Engineer: The target is an HTH cro/C1-type domain-containing protein from Burkholderiales, or one domain of it. An antibody Fv sits on a site made of helices and their adjoining loops.

Target: MKNADDTAEYIKNANKMLDAVIAKLGLKNDAALSRRLEVAPPVISKIRHGRLRVGASILISLHETSNFSIAELKSFF

Starting Fv: VH: EVQLLESGGGLVRPGGSLRLSCAASEFTDDYLFQVWVRQAPGKGLEWVSAIFVPVNRTYYADSVKSRFTISRDNSKNTLYLQMNSLRAEDTAVYYCARFSYSGGRRSSLWGRGTLVTVSS VL: QSVLTQPPSVSAAPGQKVAVSCSGSSSNIGAYAVSWYQQLPGTAPKLLIYDDDERPSGIPDRFSGSKSGTSATLGITGLQTGDEADYYCGTLDNSLDLQVFGGGTRLTVL

Here is the predicted structure of the unmutated complex.
């Protein structure tokens, strides 16, 4: 069972992960990241606002595009 | 204002070792990359090594790989570069730098540099 | 030799404008954001432009950046003698998995 603090912490950590990937890859913004991941731009926005959780397919895409391991990406959470 | 101060530079013979330090005046979590950049006399800037702080991942230029080791001591807010098996071509001013990314904005913070001379 | 090519020098008179070019490839400028750094004589570099065309706090708007394809340009207007410095472009290169600098351009204000 989750409480509001756990959900807010999850969203904060997801945003830190996305920012870290953008920073590492030297990308300009979320639109550039969405193009690199080959996902529609609303996917990134939904993750940032807690409307979509980071699933396996997003983690695999981040791993493939950023050269972080799955373990490294999961460590943000 | 946050400032970076390098130390540990000097004159050393080929094959020798030096350890560079880069102390920050204040702690902050905003700097995702902490890096060493060098500049040989009369030459351009060269990335030497970096730590990507969020996952503690290290990076090295091919020219220094296996001879140099980058590390951090979070309790002292200090970045290090251990330089072993030094060569004449390692002679340079070594800068430490920190790069932030937050809210779509980027910034950098650079030290004043410390001179390393590798000569017989 | 850097994978990013800059002219070795440029010059212009005070009050004039100048452009500094940076040529790369699809593995760097074509794929990633470009930064520009100013290095005044005897000092450490300073971030001047990031994300192709954004200025950090404290950088006046007479410094501008742009990118077209695999080339980037730093524009400086209203040149002052204090702008005399070396200017470096930088970006990520996907084949190297780390940032690279251009060879640098020396600006002389005559």
């Amino acid at each position: 069972m989750k409480n509001a603090d756990d959900t807010a912490e999850y969203i904060k950590n997801a945003n830190k992960m996305l920012d870290a990937v953008i920073a590492k890859l030297g990308l300009k913004n979320d639109a550039a990241l969405s193009r690199r991941l080959e996902v529609a731009p609303p996917v990134i926005s939904k993750i940032r606002h807690g409307r979509l959780r980071v699933g396996a397919s997003i983690l695999i895409s981040l791993h493939e595009t950023s050269n972080f391991s799955i373990a490294e990406l999961k460590s943000f959470f | 204002e946050v400032q970076l101060l390098e130390s540990g530079g000097g004159l050393v013979r080929p094959g020798g070792s030096l350890r560079l330090s880069c102390a920050a005046s204040e702690f902050t979590d905003d700097y995702l990359f902490q890096v060493w950049v060098r500049q040989a006399p009369g030459k351009g800037l060269e990335w030497v090594s970096a730590i990507f702080v969020p996952v503690n991942r290290t990076y090295y230029a091919d020219s220094v790989k296996s001879r140099f080791t980058i590390s951090r001591d979070n309790s002292k807010n200090t970045l290090y570069l251990q330089m072993n098996s030094l060569r004449a071509e390692d002679t340079a001013v070594y800068y430490c730098a920190r790069f932030s990314y937050s809210g779509g904005r980027r910034s950098s913070l650079w030290g004043r540099g410390t001179l390393v001379t590798v000569s017989s | 030799q850097s994978v990013l090519t800059q002219p070795p020098s440029v010059s212009a008179a005070p009050g004039q404008k100048v452009a500094v070019s940076c040529s790369g490839s699809s593995s760097n400028i074509g794929a990633y954001a470009v930064s520009w750094y100013q290095q005044l004589p005897g000092t450490a570099p300073k971030l001047l432009i990031y994300d192709d065309d954004e200025r950090p706090s404290g950088i006046p708007d007479r410094f501008s950046g742009s990118k077209s394809g695999t080339s980037a340009t730093l524009g400086i207007t209203g040149l002052q003698t204090g702008d005399e410095a070396d200017y470096y472009c930088g970006t990520l290169d996907n084949s190297l998995d780390l940032q690279v600098f251009g060879g640098g351009t020396r600006l002389t204000v005559l």

Analyst: Every structure and binding effect we discuss is computed, not measured. Numbering is sequential along each chain. Binder residues carry VH or VL, and unprefixed residues are the target's.

Engineer: VH R57 salt-bridges to E72 and hydrogen-bonds to the N67 backbone, close to the like charge of K24. VH Y101 rests on D19, I22 and A23. Does VH R57E + VH Y101P do anything to binding?

Analyst: Yes, it sharply weakens predicted binding, and no reliable pose emerges. Glutamate may repel E72, and proline may distort CDR-H3.

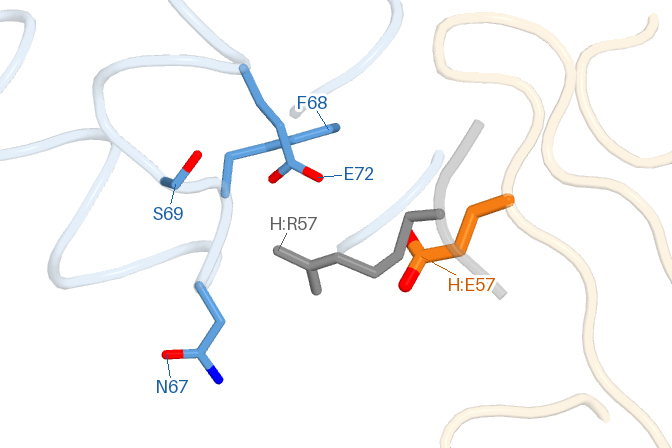
VH R57E near N67, F68 and E72, with the old side chain gray, the new one orange and target residues blue. Only one of the repeated predictions is pictured each time, with dashes for its possible hydrogen bonds; the discussion ignores those that don't recur across predictions.

Engineer: VH F52 lies against A20, K24 and F68. Characterise VH F52Y + VH Y101I, which also replaces the ring on D19, I22 and A23.

Analyst: Unfavourable: modelled binding suffers greatly. The Fv's placement is uncertain, so contacts cannot show whether the added hydroxyl or the lost ring matters more.

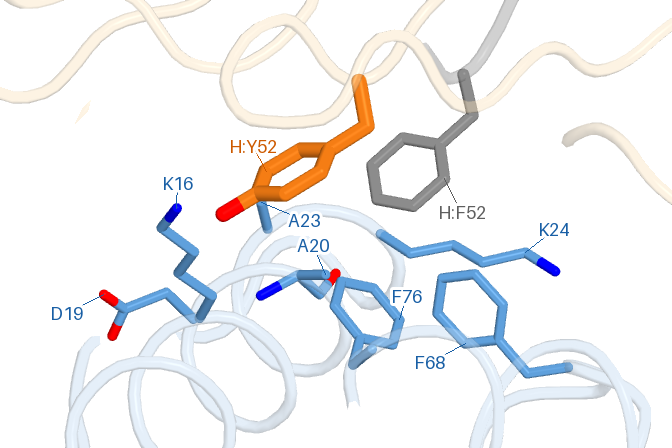
VH F52Y near A20, K24 and F68.

Engineer: VL D51 touches K28. After VH F52L + VL D51R, which also changes the contact with A20, K24 and F68, does the Fv bind more or less avidly?

Analyst: Much less avidly, the prediction suggests, with no dependable pose. Leucine may cover that patch poorly, and arginine would bring positive charge beside K28.

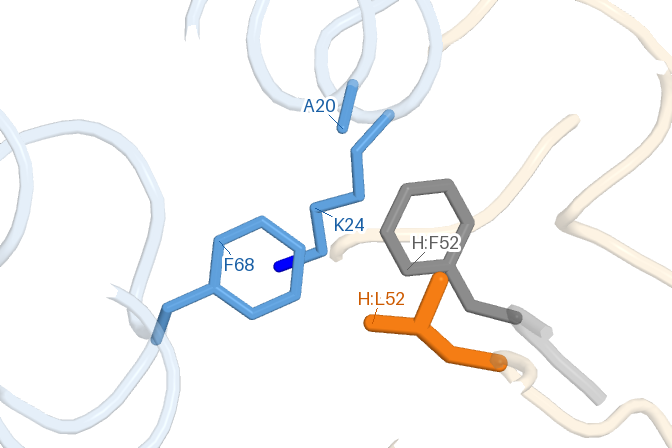
VH F52L laid onto the earlier pose, near A20, K24 and F68.

Engineer: VL Y32 leans on L25. If the baseline acquires VH Y101I + VL Y32E, losing that ring and the one on D19, I22 and A23, which way does binding move?

Analyst: Steeply downward, as predicted, with no settled placement. Removing two aromatic contacts may sacrifice too much buried surface.

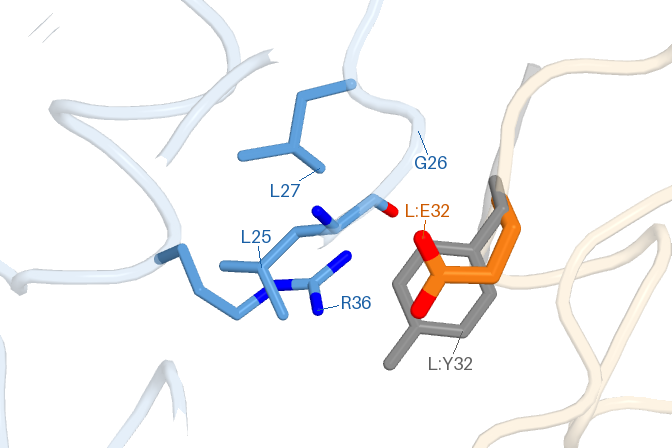
VL Y32E laid onto the earlier pose, near L25, G26 and R36.

Engineer: VH V55 nestles against F68, E72 and F76. What does VH V55I + VL Y32W, which also enlarges the ring on L25, do to affinity?

Analyst: It greatly reduces predicted affinity, leaving the pose unresolved. Both side chains grow, so crowding is plausible at either position.

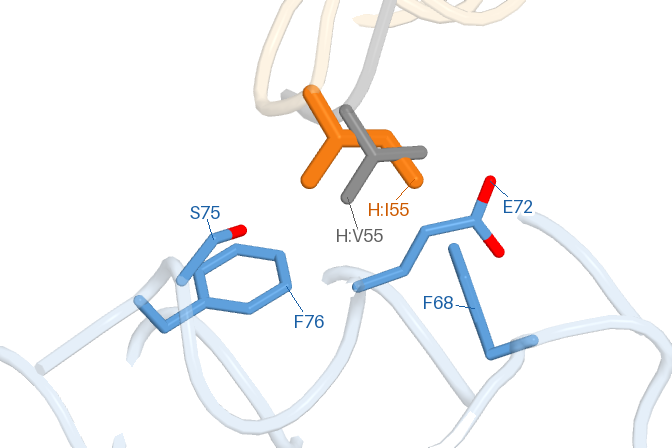
VH V55I near F68, E72, S75 and F76.

Engineer: VH R106 hydrogen-bonds to the L27 backbone, while VH V55 meets F68, E72 and F76. If built, would VH V55E + VH R106I beat the baseline?

Analyst: Probably not; it is predicted to fall far short, without a trustworthy pose. Glutamate likely suits neither the phenylalanines nor E72, and an isoleucine side chain cannot donate a hydrogen bond.

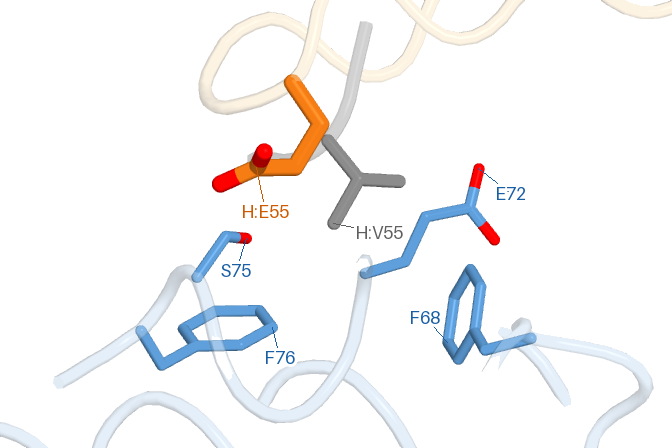
VH V55E laid onto the earlier pose, near F68, E72 and F76.

Engineer: VH R57 pairs with E72, and VL D53 with K28. Does VH R57Y + VL D53N affect binding at all?

Analyst: Yes, computed binding is much weaker and the placement unclear. Neutralising both salt-bridge partners may be the cost. The starting design remains the baseline.

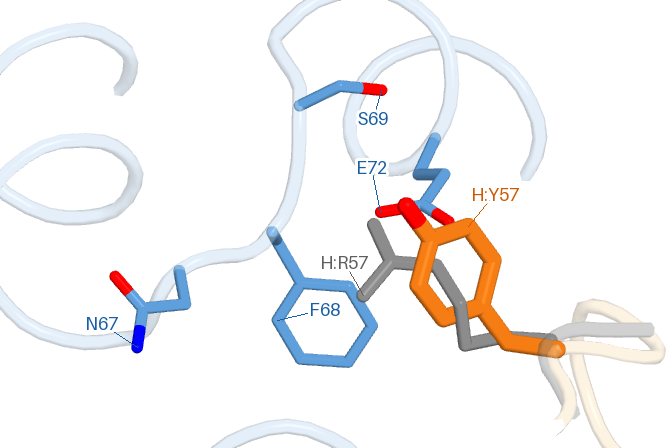
VH R57Y near N67, F68, S69 and E72.

Engineer: The VL A31 backbone hydrogen-bonds to R36, and VL Y32 covers L25. Characterise VL A31D + VL Y32S.

Analyst: Favourable: predicted binding improves, and this candidate becomes the baseline. VL D31 salt-bridges to R36, while VL S32 only grazes L25 and G26. K28 switches its salt bridge from VL D53 to VL D52, and VH Y101 loses A23. The new charge pair plausibly helps, though the smaller serine may also let the loop settle.

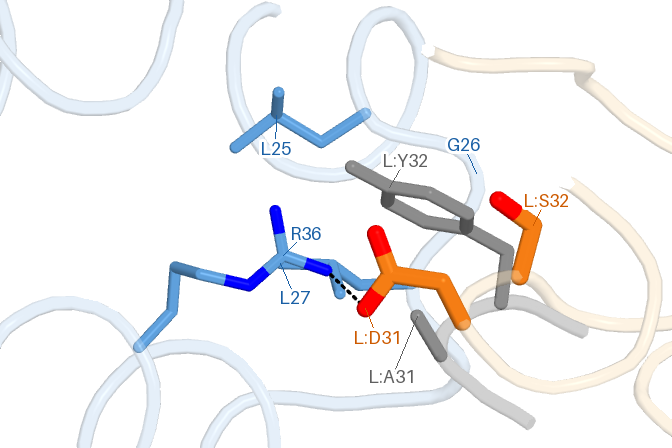
VL A31D + VL Y32S near L25, G26 and R36.

Engineer: VL A33 shares a backbone hydrogen bond with G26, and both it and VL D51 touch K28. After VL A33V + VL D51T, is binding more or less avid?

Analyst: More avid, by prediction, so both mutations carry forward. Valine keeps the backbone bond and K28 contact while adding packing against G26. Threonine still meets K28, and VL S32 now rests on G26. A snugger fit around this target loop is the likely benefit.

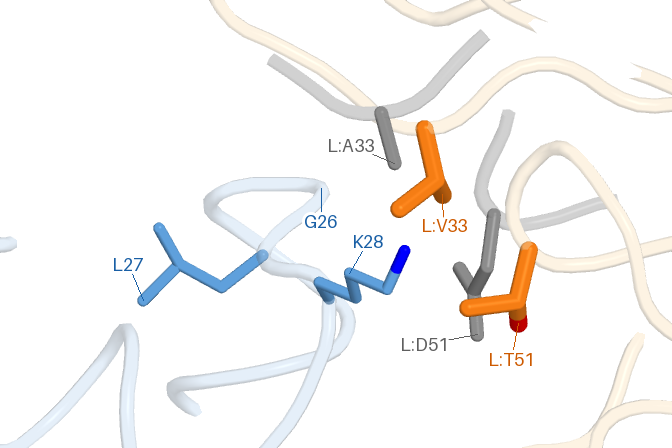
VL A33V + VL D51T near G26, L27 and K28.

Engineer: VH F52 contacts A20, K24 and F68, and VH G103 just brushes D19. With VH F52Y + VH G103L, which direction would binding move?

Analyst: Downward, according to the prediction, so the baseline stands. Tyrosine keeps those contacts and hydrogen-bonds to the A20 backbone, leucine reaches R48, and VH Y101 regains A23. These gains do not explain the decline. Burying a hydroxyl or losing glycine's flexibility might outweigh them.

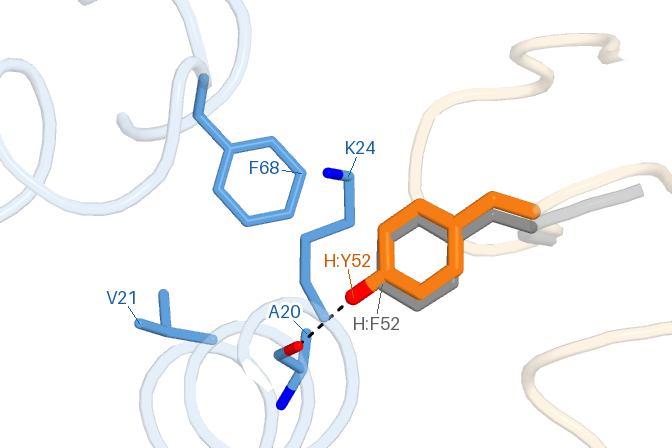
VH F52Y near A20, V21, K24 and F68.

Engineer: In this baseline, VH V55 sits against F68 and E72, and VL S32 against G26. What does VH V55H + VL S32D do to affinity?

Analyst: It reduces expected affinity severely. Histidine retains both neighbours, but aspartate hardly reaches L25 and G26. The salt bridge from VL D31 to R36 disappears, as does a contact between VH F33 and A23. Adjacent aspartates may unsettle CDR-L1, and histidine may fit less well than valine.

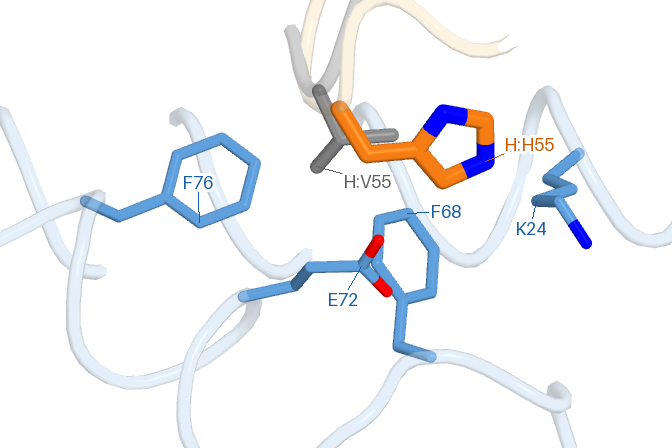
VH V55H near K24, F68, E72 and F76.

Engineer: VH Y101 lies on D19 and I22, and VL D31 pairs with R36. Would a candidate with VH Y101P + VL D31N beat the baseline?

Analyst: Probably not; its modelled binding falls short. Proline touches A23 instead, which VH F33 loses. Asparagine packs against R36 and hydrogen-bonds to it, and VL S32 bonds to the L25 backbone. These neutral bonds apparently cannot replace the ring and salt bridge together.

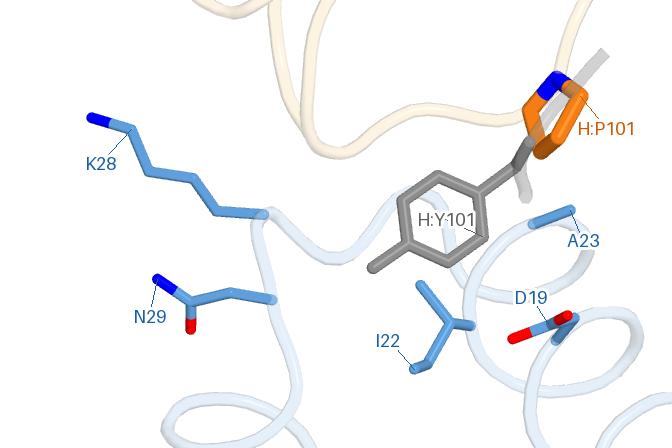
VH Y101P near D19, I22 and A23.

Engineer: VH Y101R + VH R106E replaces the ring on D19 and I22 and the donor to the L27 backbone. Does that change binding?

Analyst: Yes, it weakens predicted binding. VH R101 keeps I22 and bonds to the K28 backbone, but VH E106 finds no lasting partner. VH L32 gains A20, VL V33 gains L27, and VL T51 adds a backbone hydrogen bond to K28, while VL S32 loses G26. Giving up the D19 contact and L27 bond probably costs more than the rearrangement returns.

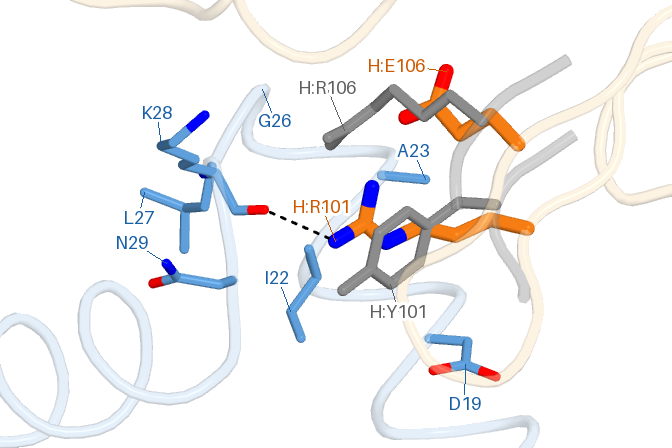
VH Y101R + VH R106E near D19, I22, L27 and K28.

Engineer: VH L32 only skims D19, A20 and A23, and VL L92 touches L25. Characterise VH L32M + VL L92R.

Analyst: Favourable: computed binding improves, making this the baseline. Methionine settles against D19, A20 and A23, although VH F33 loses A23. Arginine lies along K24 and L25 and hydrogen-bonds to the K24 backbone, and VL S32 bonds to the L25 backbone. The longer, flexible side chains seem to reach the helix better, offsetting the like charges of arginine and K24. Neither mutation can be credited alone.

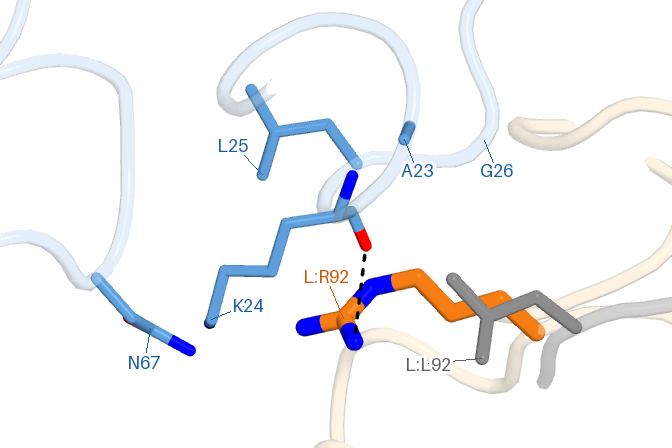
VL L92R near A23, K24, L25 and G26.

Engineer: VH R106 holds the L27 backbone, while VH S108 has no stable target contact. After VH R106H + VH S108A, is binding more or less avid?

Analyst: Far less avid, as modelled. Neither new residue engages the target steadily. VH M32 loses A23, and VL R92 loses its packing against K24, though VH F33 and VH Y101 regain A23 and VL T51 gains a backbone bond to K28. Histidine is probably too short to replace arginine's hydrogen bond.

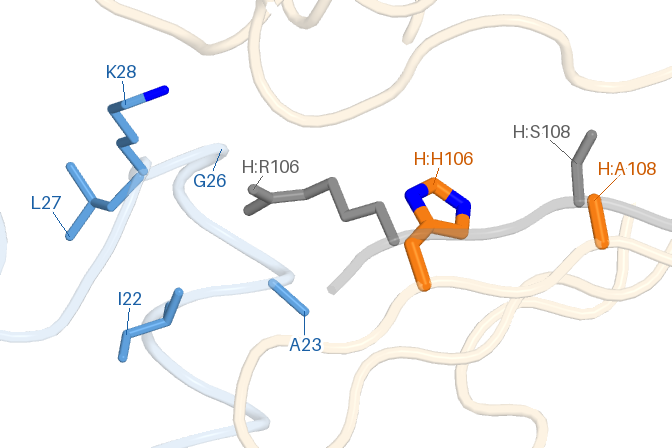
VH R106H + VH S108A near G26, L27 and K28.

Engineer: VH Y101 covers D19 and I22, and VL N94 scarcely meets L25. If the baseline acquires VH Y101D + VL N94H, where does binding go?

Analyst: Far downward, in the prediction. The pose shifts, neither new residue holds a contact, and VL R92 stops packing against K24. Aspartate removes the aromatic surface and may be repelled by D19.

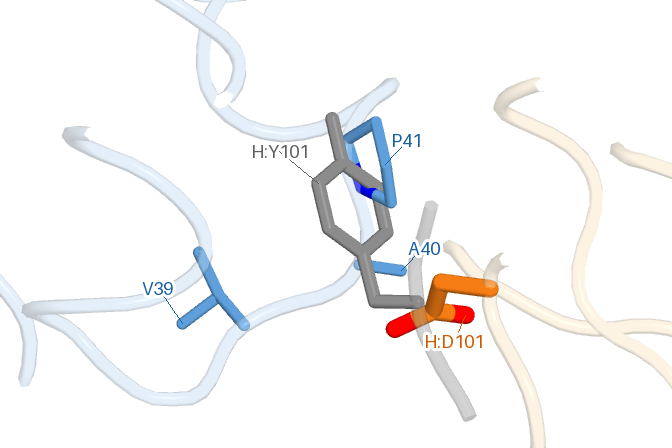
VH Y101D near V39, A40 and P41, with the old binder laid onto the new pose.

Engineer: Which design is best overall?

Analyst: The one carrying VH L32M + VL A31D + VL Y32S + VL A33V + VL D51T + VL L92R. Its predicted binding is far better than the starting design's, and its interface is confidently modelled.

Final Fv: VH: EVQLLESGGGLVRPGGSLRLSCAASEFTDDYMFQVWVRQAPGKGLEWVSAIFVPVNRTYYADSVKSRFTISRDNSKNTLYLQMNSLRAEDTAVYYCARFSYSGGRRSSLWGRGTLVTVSS VL: QSVLTQPPSVSAAPGQKVAVSCSGSSSNIGDSVVSWYQQLPGTAPKLLIYTDDERPSGIPDRFSGSKSGTSATLGITGLQTGDEADYYCGTRDNSLDLQVFGGGTRLTVL

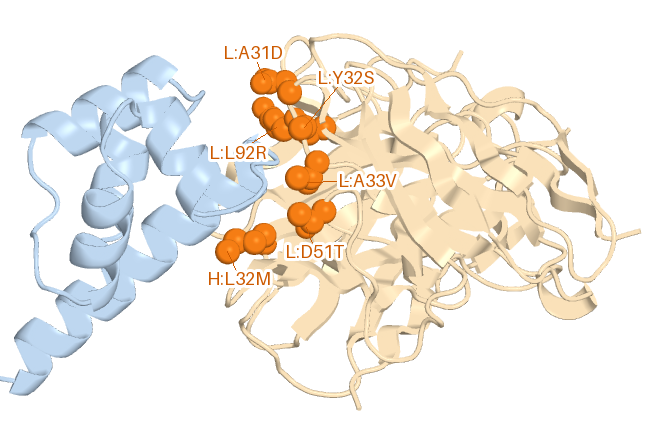
The final complex, with the target pale blue, the binder pale orange and side chains that differ from the start as orange spheres.

Engineer: What does this target want from a binder?

Analyst: The predictions favour nonpolar and aromatic cover on the helix from D19 to K24, supplied by VH M32, VH F33, VH F52 and VH Y101. Compact VH P54 and VH V55 suit the patch around F68 and F76. Salt bridges join VH R57 to E72, VL D31 to R36, and VL D97 to K24. The backbone from K24 to L27 takes hydrogen bonds from VL R92, VL S32, the VL V33 backbone and VH R106, with small VL T51 beside K28.

Because mutations come in pairs, individual blame is uncertain. Still, the predictions argue against replacing VH F52, VH R57, VH Y101 or VH R106, enlarging VH V55, or putting an acid or tryptophan at VL position 32. They favour closer packing that preserves these anchors, since extra contacts alone do not ensure improvement.